Researcher: The target is a DRBM domain-containing protein from the 50 kb inversion clade, possibly just one domain of it: MSESCGTAKTSSTQPQTEKGMKKGTARSNLYEICGANHWKTPIFECCKVEGPSHKRMFTFKVIIEIEASRNTIECYGAPRPKKKEAADDAAEGALFYLKHIGCAVKNQ

The starting nanobody, numbered sequentially along the chain like the target, is: QVQLVESGGGSVQAGGSLRLSCAASGKTFSISTYGWFRQAPGKEREGVAALRTSDGNTYYADSVKGRFTVSLDNAKNTVYLQMNSLKPEDTALYYCAAVTVRITSSGTPVLYPYWGQGTQVTVSA

Co-folded model of the target and the binder:
């Protein structure tokens, strides 16, 4: 049966390099783009948990406020067996959209 | 509600050409952007080319500019990737992608990306 999961991700088990993300992931690239353009930090939310307990699938969305105004977009990712993968999937879709509409990538 | 099926992959020697096809089905009227991505073993998936359906505007990664061309046949809902002057570094699993957009009652764009299963391209020296 479906179950809800947390929207804010935090890691407290080990010293982390700010959020526990690997460099080069879609999430890290999205954070960099938002920072470089002075947009708010993207918000990742787990939207759905489905499947039997030994084959859980997670769906994330990312919410991006593109400018200081009310220009918000939401991007859903595909279901993935791990939360980090599901969050990266949503981030990859958002990056695809942002790059195509001409939002500059200042950090590269 | 969108399904994508790639074809046209295969093996070719360096300097050769291949054309990939991606047939879209389902609610294709809502597709705002088609894209091609690739993933080599042990590497992150990277964007290669994209095409916006509203005006045909295209984007290419620097590594493929001048060699690859993306195009769309609207009548067949099929996007193509023409790959010329192939290099061993182009070896990867190539994925078709599409983004649909829906606008909420509050005016917020909501994006739904869809991915194909991938087609293998292998370029030998």
């Amino acid at each position: 049966m479906s179950e809800s999961c947390g929207t804010a991700k935090t890691s407290s088990t080990q010293p982390q390099t700010e959020k526990g993300m690997k460099k080069g992931t879609a999430r890290s690239n999205l954070y960099e783009i938002c920072g470089a353009n002075h947009w708010k930090t993207p918000i990742f939310e787990c939207c759905k948990v489905e499947g039997p307990s030994h084959k859980r699938m997670f769906t994330f969305k990312v919410i991006i406020e593109i400018e200081a105004s009310r220009n918000t977009i939401e991007c859903y990712g595909a279901p993935r067996p791990k939360k980090k993968e599901a969050a990266d999937d949503a981030a990859e879709g958002a990056l695809f959209y942002l790059k195509h509409i001409g939002c500059a990538v200042k950090n590269q | 509600q969108v399904q994508l099926v790639e074809s046209g992959g295969g093996s070719v020697q360096a300097g050769g050409s291949l054309r990939l096809s991606c047939a879209a089905s389902g609610k294709t009227f809502s597709i705002s952007t088609y894209g091609w991505f690739r993933q080599a073993p042990g590497k992150e998936r990277e964007g290669v080319a994209a095409l916006r359906t509203s005006d045909g505007n295209t984007y290419y990664a620097d590594s493929v500019k001048g060699r690859f061309t993306v195009s769309l046949d609207n009548a067949k809902n099929t996007v193509y990737l023409q790959m010329n002057s192939l290099k061993p570094e182009d070896t990867a699993l190539y994925y078709c992608a599409a983004v649909t957009v829906r606008i909420t009652s509050s005016g917020t764009p909501v994006l739904y990306p869809y991915w194909g299963q991938g087609t293998q391209v292998t370029v030998s020296a």

Modeller: Every structure and binding outcome here comes from computation, not measurement.

Researcher: Does leucine in place of Pro109, in the binder's CDR3, strengthen binding over the starting design?

Modeller: Yes, stronger binding is predicted, and this candidate becomes the reference. Proline rests against the target's Ile73 and forms a backbone hydrogen bond with Glu74. Leucine keeps both, reaches Tyr97 and adds a backbone bond to Thr72. Proline has no amide hydrogen to donate, so replacing it probably lets CDR3 pair more fully with the target's strand.

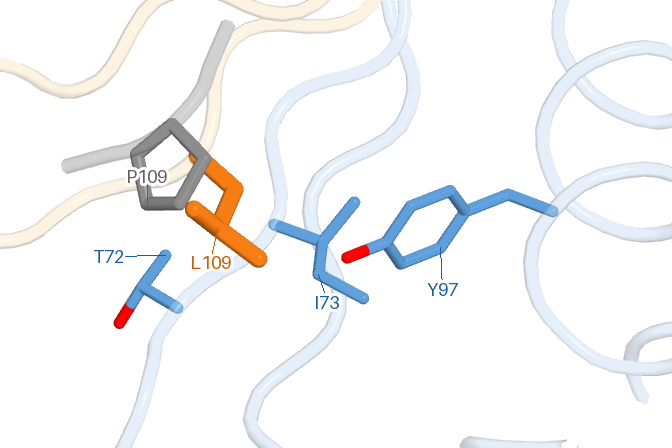
Leucine in place of Pro109 near Thr72, Ile73 and Tyr97, with the old side chain gray, the new one orange and target residues blue. The close-ups each come from a single predicted structure, whose polar contacts are dashed; only those that persist from model to model count as bonds in the text.

Researcher: Would you expect histidine in place of Gly107, in CDR3, to destabilise the complex?

Modeller: No, predicted stability stays about the same. Glycine only grazes the target's Asn71 and Thr72, while histidine lies against Arg70 and bonds to Thr72 backbone to backbone. These additions bring no evident benefit, so Gly107 stays.

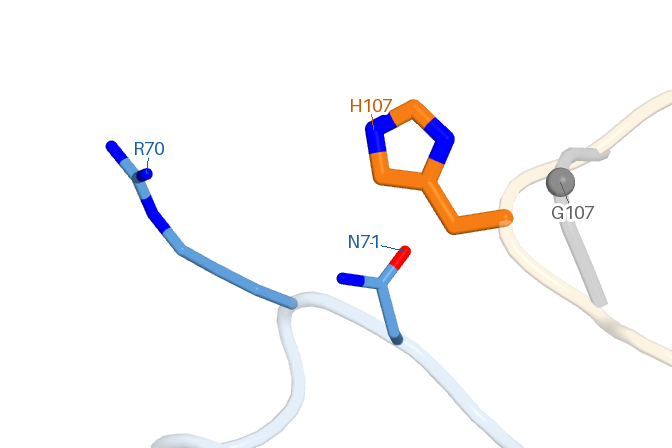
Histidine in place of Gly107, with the target's Arg70 and Asn71.

Researcher: True or false: with phenylalanine in place of Leu111, in CDR3, the nanobody binds less tightly than the reference.

Modeller: True, it is predicted to bind far less tightly, so leucine remains. Both residues touch the target's Ile73, Cys75 and Tyr97 and make backbone hydrogen bonds with Glu74 and Tyr76. The contacts don't explain the drop, though a rigid ring may fit poorly between the target's strand and helix.

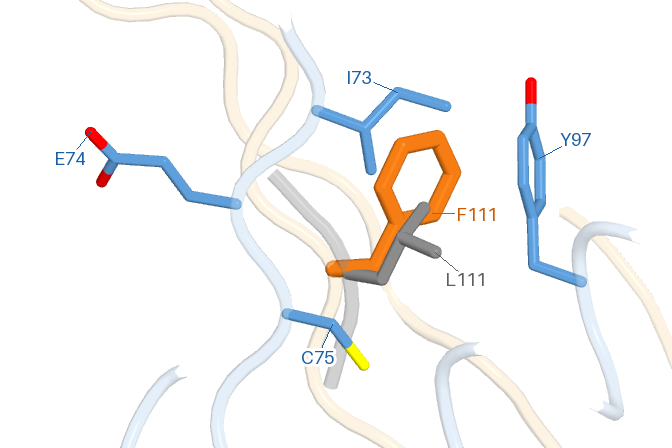
Phenylalanine in place of Leu111, with the target's Ile73, Glu74, Cys75 and Tyr97.

Researcher: Give a verdict on serine in place of Leu109: tighter, looser or the same?

Modeller: The same, as modelled, and the reference is unchanged. Serine gives up leucine's packing against the target's Ile73 and Tyr97 but retains the backbone bonds to Thr72 and Glu74. That suggests the main chain matters more here than the side chain.

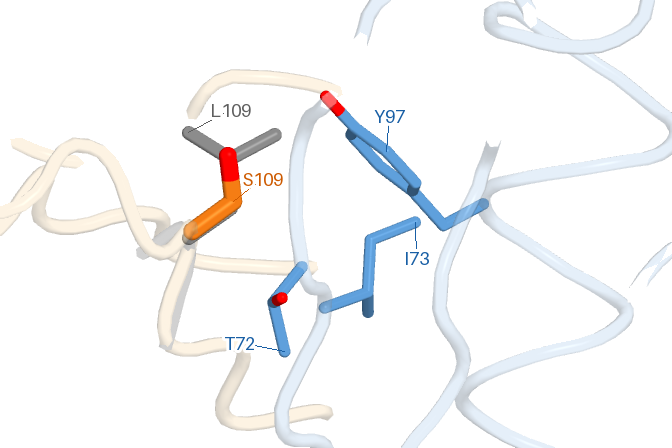
Serine in place of Leu109, with the target's Thr72, Ile73 and Tyr97.

Researcher: Would asparagine in place of Gly107, together with phenylalanine in place of Leu111, be worth keeping?

Modeller: No, predicted binding declines sharply. In the reference, Gly107 brushes the target's Asn71 and Thr72, and Leu111 sits between strand and helix. This candidate cannot be placed reliably, so its contacts are unknown. The phenylalanine is damaging alone and could account for the loss; asparagine's share is unclear.

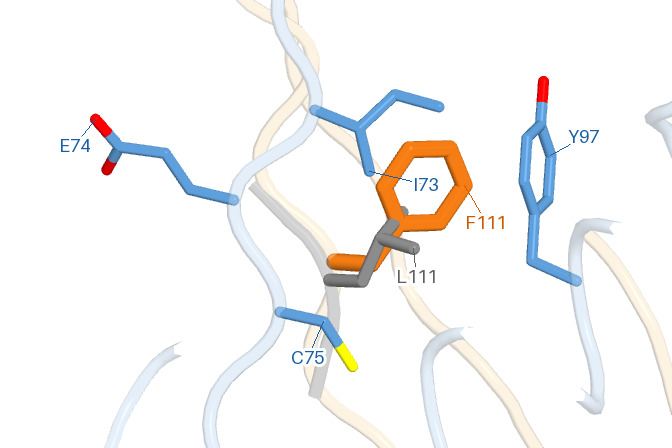
Phenylalanine in place of Leu111, with the target's Ile73, Glu74, Cys75 and Tyr97.

Researcher: Is the candidate with phenylalanine in place of Tyr34, in CDR1, worse at binding?

Modeller: No, it is predicted to be comparable. Either ring makes only glancing contact with the target's Phe96, so the hydroxyl seems to contribute little to the interface. Tyr34 stays.

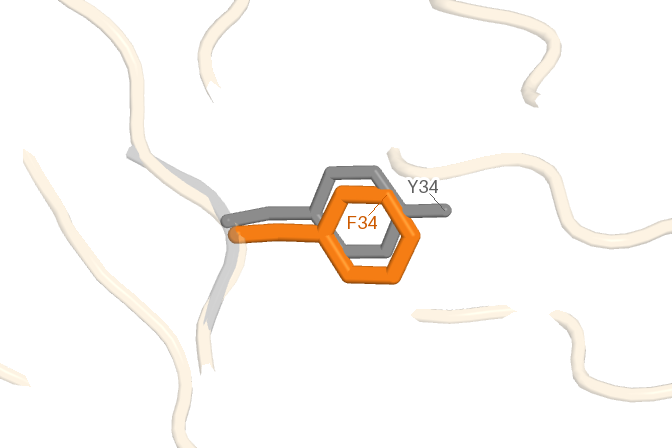
Phenylalanine in place of Tyr34, with no target residue near enough to draw.

Researcher: Do glutamine in place of Thr108 and asparagine in place of Val110, both in CDR3, bring stronger binding?

Modeller: No, predicted binding weakens greatly, and neither is kept. Thr108 lies against the target's Thr72 and Glu74, and Val110 against Tyr76, but the candidate has no dependable binding geometry. Threonine and valine are beta-branched and favor extended strands, so losing them may undermine the pairing. Either mutation, or both, could be responsible.

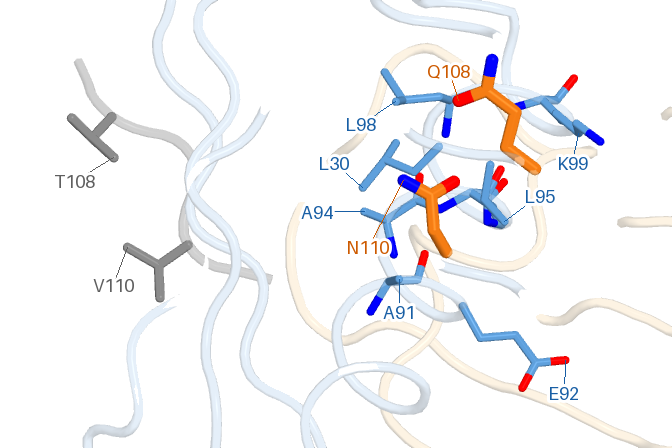
Asparagine in place of Val110 and glutamine in place of Thr108, overlaid on the earlier design's pose, with target residues including Glu92, Leu95, Phe96 and Lys99.

Researcher: Would you expect leucine in place of Thr33 and methionine in place of Gly35, both in CDR1, to destabilise the complex?

Modeller: Yes, it is likely much less stable, so the reference stands. Thr33 touches the target's Phe96 and Ile101, whereas leucine here touches only Ile101. Methionine presses on Phe96, which glycine scarcely reaches. The binder shifts: its Ala50 loses the target's His100, its Val99 loses Phe96, and its Pro113 loses Cys75. Crowding around Phe96 is plausible, but this pair doesn't separate the mutations.

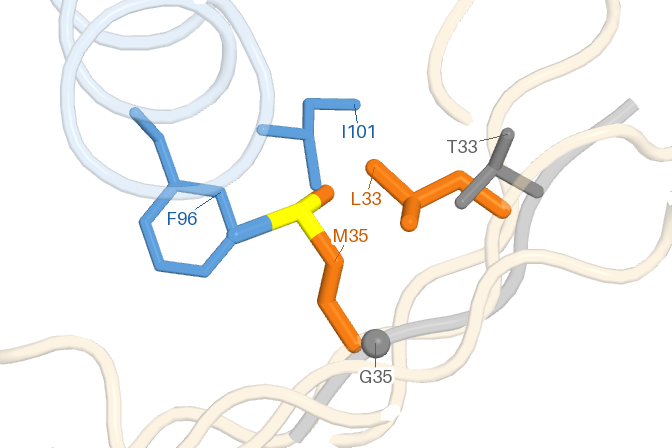
Leucine in place of Thr33 and methionine in place of Gly35, with the target's Phe96 and Ile101.

Researcher: True or false: histidine in place of Leu109 makes binding less tight.

Modeller: False; predicted binding is roughly equal, and leucine stays. Histidine trades packing on the target's Ile73 and Tyr97 for a hydrogen bond to Tyr97, while the backbone bonds to Thr72 and Glu74 persist. Leucine, serine and histidine all offer the amide hydrogen that proline lacks, which may be why they fare alike.

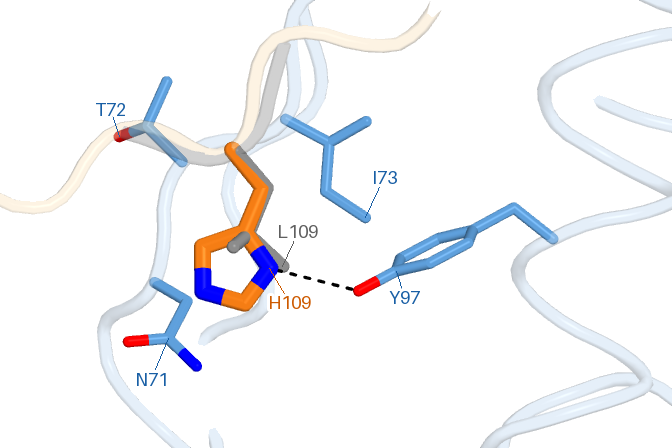
Histidine in place of Leu109, with the target's Asn71, Thr72, Ile73 and Tyr97.

Researcher: What is your verdict on valine in place of Ile103 plus isoleucine in place of Pro113, both in CDR3?

Modeller: Much tighter, by prediction, and both enter the reference. Position 103 has no consistent target contact before or after. Pro113 touches the target's Cys75 and Gly93; isoleucine touches Gly77 and Gly93 and forms a backbone hydrogen bond with Tyr76. The binder's Ala50 also gains contact with Phe96, and its Trp115 hydrogen-bonds to Asp89. Removing another proline plausibly extends the strand pairing, although neither mutation is tried alone.

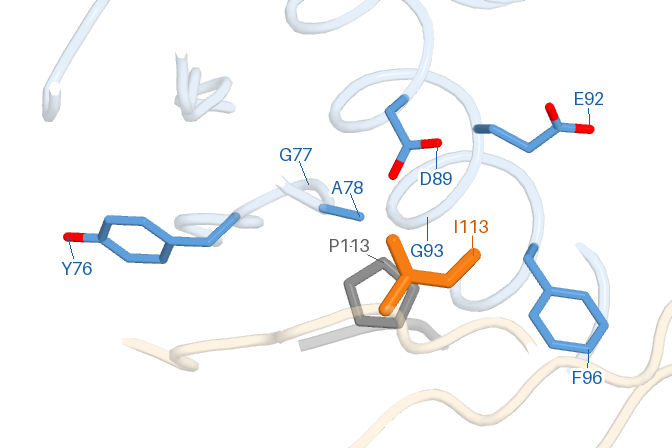
Isoleucine in place of Pro113, with target residues including Tyr76, Gly77, Asp89, Gly93 and Phe96.

Researcher: Would aspartate in place of Ser32, in CDR1, and isoleucine in place of Val110 be worth adopting?

Modeller: Not especially; predicted binding barely changes. Aspartate settles against the target's Tyr97, which serine only skims. Isoleucine keeps valine's contact with Tyr76 and adds Glu74. It is still beta-branched and hydrophobic, which may explain why it is tolerated in this pair. Neither is carried forward.

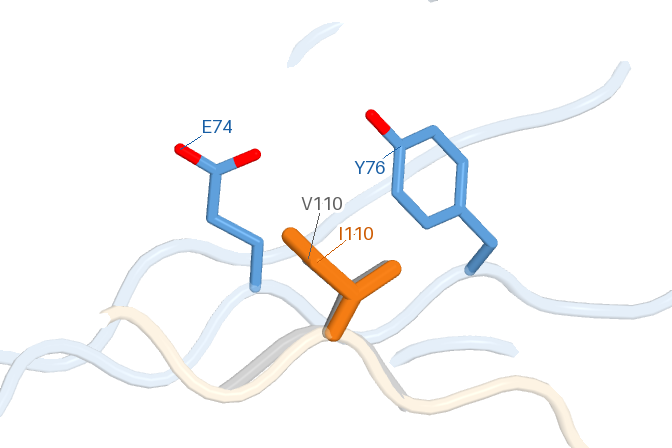
Isoleucine in place of Val110, with the target's Glu74 and Tyr76.

Researcher: Is the candidate with leucine in place of Thr33, on its own, worse at binding than the reference?

Modeller: No, it is predicted to be better, and becomes the reference. Threonine now contacts the target's Phe96 and His100; leucine holds both and reaches Ile101. The binder's Arg52 also meets Ile101, while its Phe37 loses Glu92. A larger nonpolar side chain seems to cover this helical patch better. That casts suspicion on methionine at 35 in the earlier pair, although the reference has changed since.

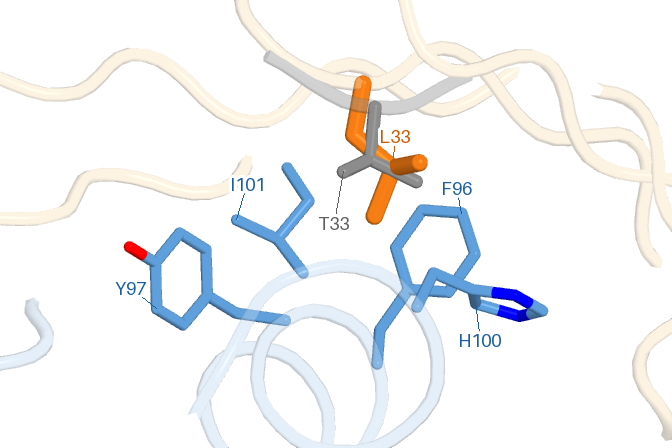
Leucine in place of Thr33, with the target's Phe96, Tyr97, His100 and Ile101.

Researcher: Does phenylalanine in place of the binder's Val99, in CDR3, bring stronger binding?

Modeller: No, computed binding weakens markedly, so valine stays. Valine touches the target's Phe96, and the ring adds Gly93 and Tyr97. The binder's Phe37 regains Glu92, but its Tyr59 loses both its hydrogen bond and its packing with the target's Lys99. The extra bulk probably disturbs how the helix sits against the nanobody.

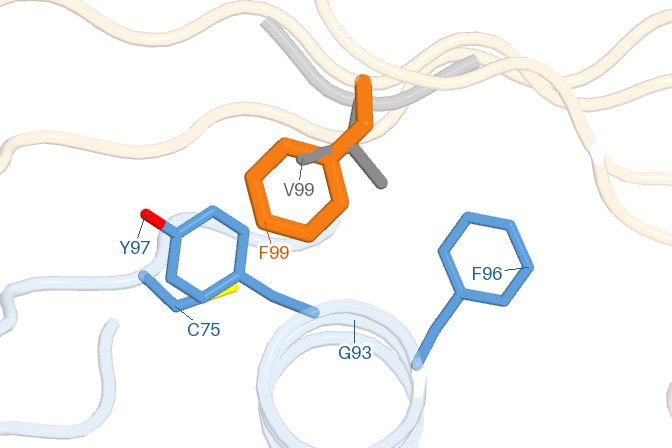
Phenylalanine in place of Val99, with the target's Cys75, Gly93, Phe96 and Tyr97.

Researcher: Would you expect arginine in place of Tyr59, in CDR2, to destabilise the complex?

Modeller: No, stability likely stays about the same. Tyrosine hydrogen-bonds to the target's Lys99 and lies against it and His100. Arginine bonds to the backbone of Lys99 and still touches His100, apparently an even exchange. Tyr59 remains.

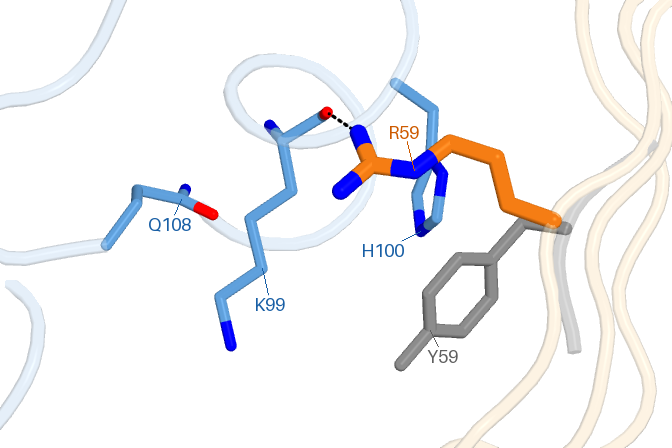
Arginine in place of Tyr59, with the target's Lys99, His100 and Gln108.

Researcher: True or false: threonine in place of Tyr59 binds less tightly than the reference.

Modeller: False; the predictions are roughly equal, and tyrosine is retained. Threonine gives up the packing and the bond to the target's Lys99, and hydrogen-bonds to His100 instead. Position 59 appears to accept varied hydrogen-bonding side chains. Losing Lys99 is therefore unlikely, by itself, to explain the result with phenylalanine at the binder's position 99.

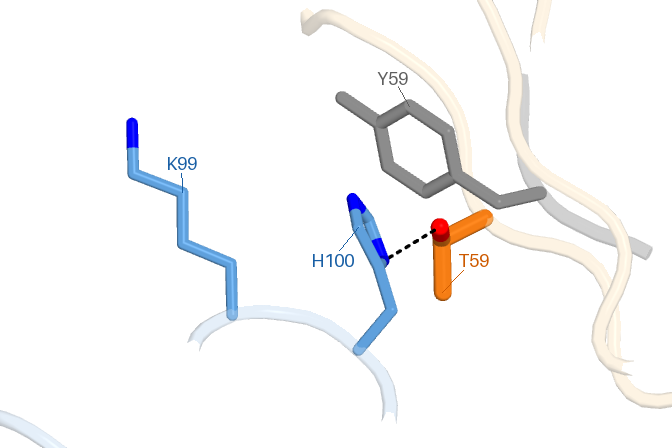
Threonine in place of Tyr59, with the target's Lys99 and His100.

Researcher: Tighter, looser or the same with valine in place of Gly35?

Modeller: Far looser, as modelled, so glycine stays. Valine makes firm contact with the target's Phe96, where glycine hardly does, but the binder's Ala50 loses Phe96 and its Tyr59 loses the target's Lys99. Together with the methionine candidate, this suggests that glycine leaves room the ring of Phe96 needs.

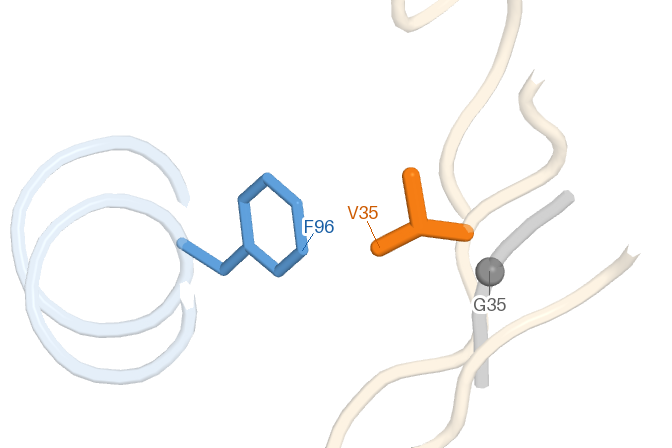
Valine in place of Gly35, with the target's Phe96.

Researcher: Would phenylalanine in place of Leu111 be worth keeping in the current reference?

Modeller: No, predicted binding declines, though less steeply than before. The ring again preserves leucine's contacts with the target's Ile73, Cys75 and Tyr97 and the backbone bonds to Glu74 and Tyr76. This time the binder's Arg52 loses the target's Ile101, and its Val101 loses Tyr97, consistent with an awkward fit that unsettles other contacts.

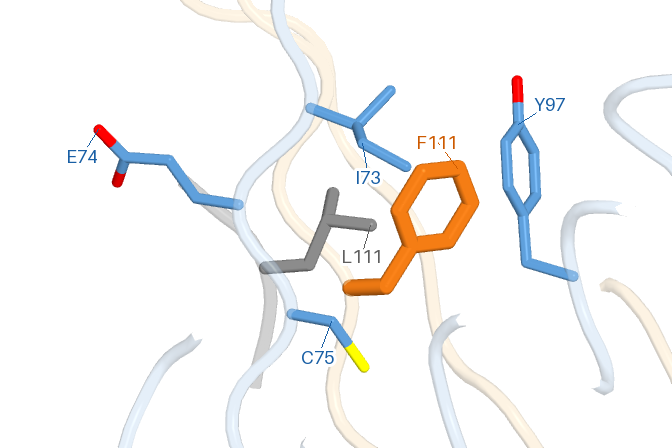
Phenylalanine in place of Leu111 in the current reference, with the target's Ile73, Glu74, Cys75 and Tyr97.

Researcher: Is the candidate with arginine in place of Tyr112, in CDR3, worse at binding?

Modeller: No, the two are predicted to be comparable, and Tyr112 stays. Both lie against the target's Tyr76. Arginine's long chain and flat tip can rest on an aromatic ring, which may let it stand in for tyrosine.

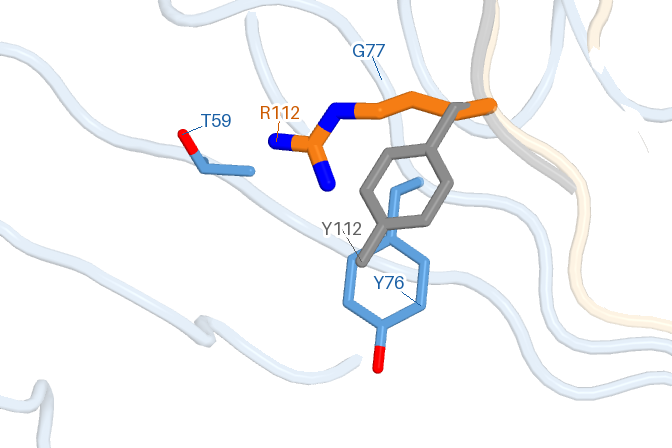
Arginine in place of Tyr112, with the target's Thr59, Tyr76 and Gly77.

Researcher: Which design comes out best overall?

Modeller: The one with leucine in place of Thr33, valine in place of Ile103, leucine in place of Pro109 and isoleucine in place of Pro113. It is predicted to bind far better than the start, with a confidently modelled interface.

Its sequence is: QVQLVESGGGSVQAGGSLRLSCAASGKTFSISLYGWFRQAPGKEREGVAALRTSDGNTYYADSVKGRFTVSLDNAKNTVYLQMNSLKPEDTALYYCAAVTVRVTSSGTLVLYIYWGQGTQVTVSA

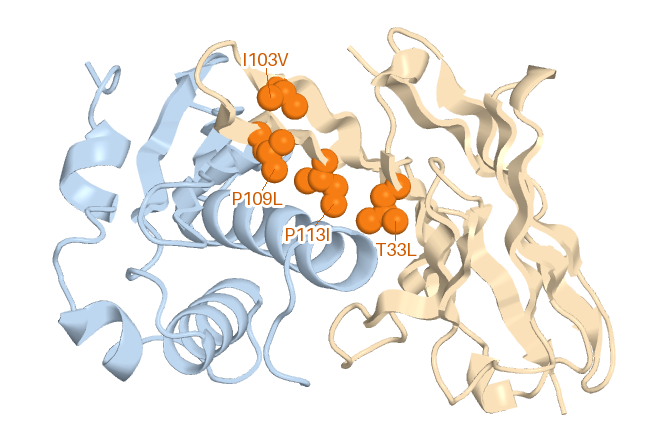
The whole final complex, with the target pale blue, the binder pale orange and side chains that differ from the start as orange spheres.

Researcher: What does this target want from a binder?

Modeller: The predictions favor a CDR3 that pairs with the target's strand from Thr72 to Tyr76, through the backbone of binder positions 109, 111 and 113. They favor avoiding proline at 109 and probably 113, where isoleucine sits against the target's Gly77 and Gly93. Leucine suits 111, and beta-branched residues seem safest at 108 and 110.

On the target's helix, they favor a snug nonpolar cradle for Phe96, made of the binder's Leu33, Phe37, Ala50 and Val99, with Gly35 leaving space and Leu33 extending to the target's His100 and Ile101. The modelled framework adds salt bridges, from Glu44 to the target's Lys22 and from Arg45 to Asp89 and Glu92, although Arg45 also lies near the like-charged Arg80. No candidate varies these charged residues.

Binder positions 59, 109 and 112 tolerate quite different side chains. What the predictions disfavor is added bulk at 35, phenylalanine at 99 or 111, and amide side chains at 108 and 110 together. Extra contact helps only when the surrounding fit appears to survive.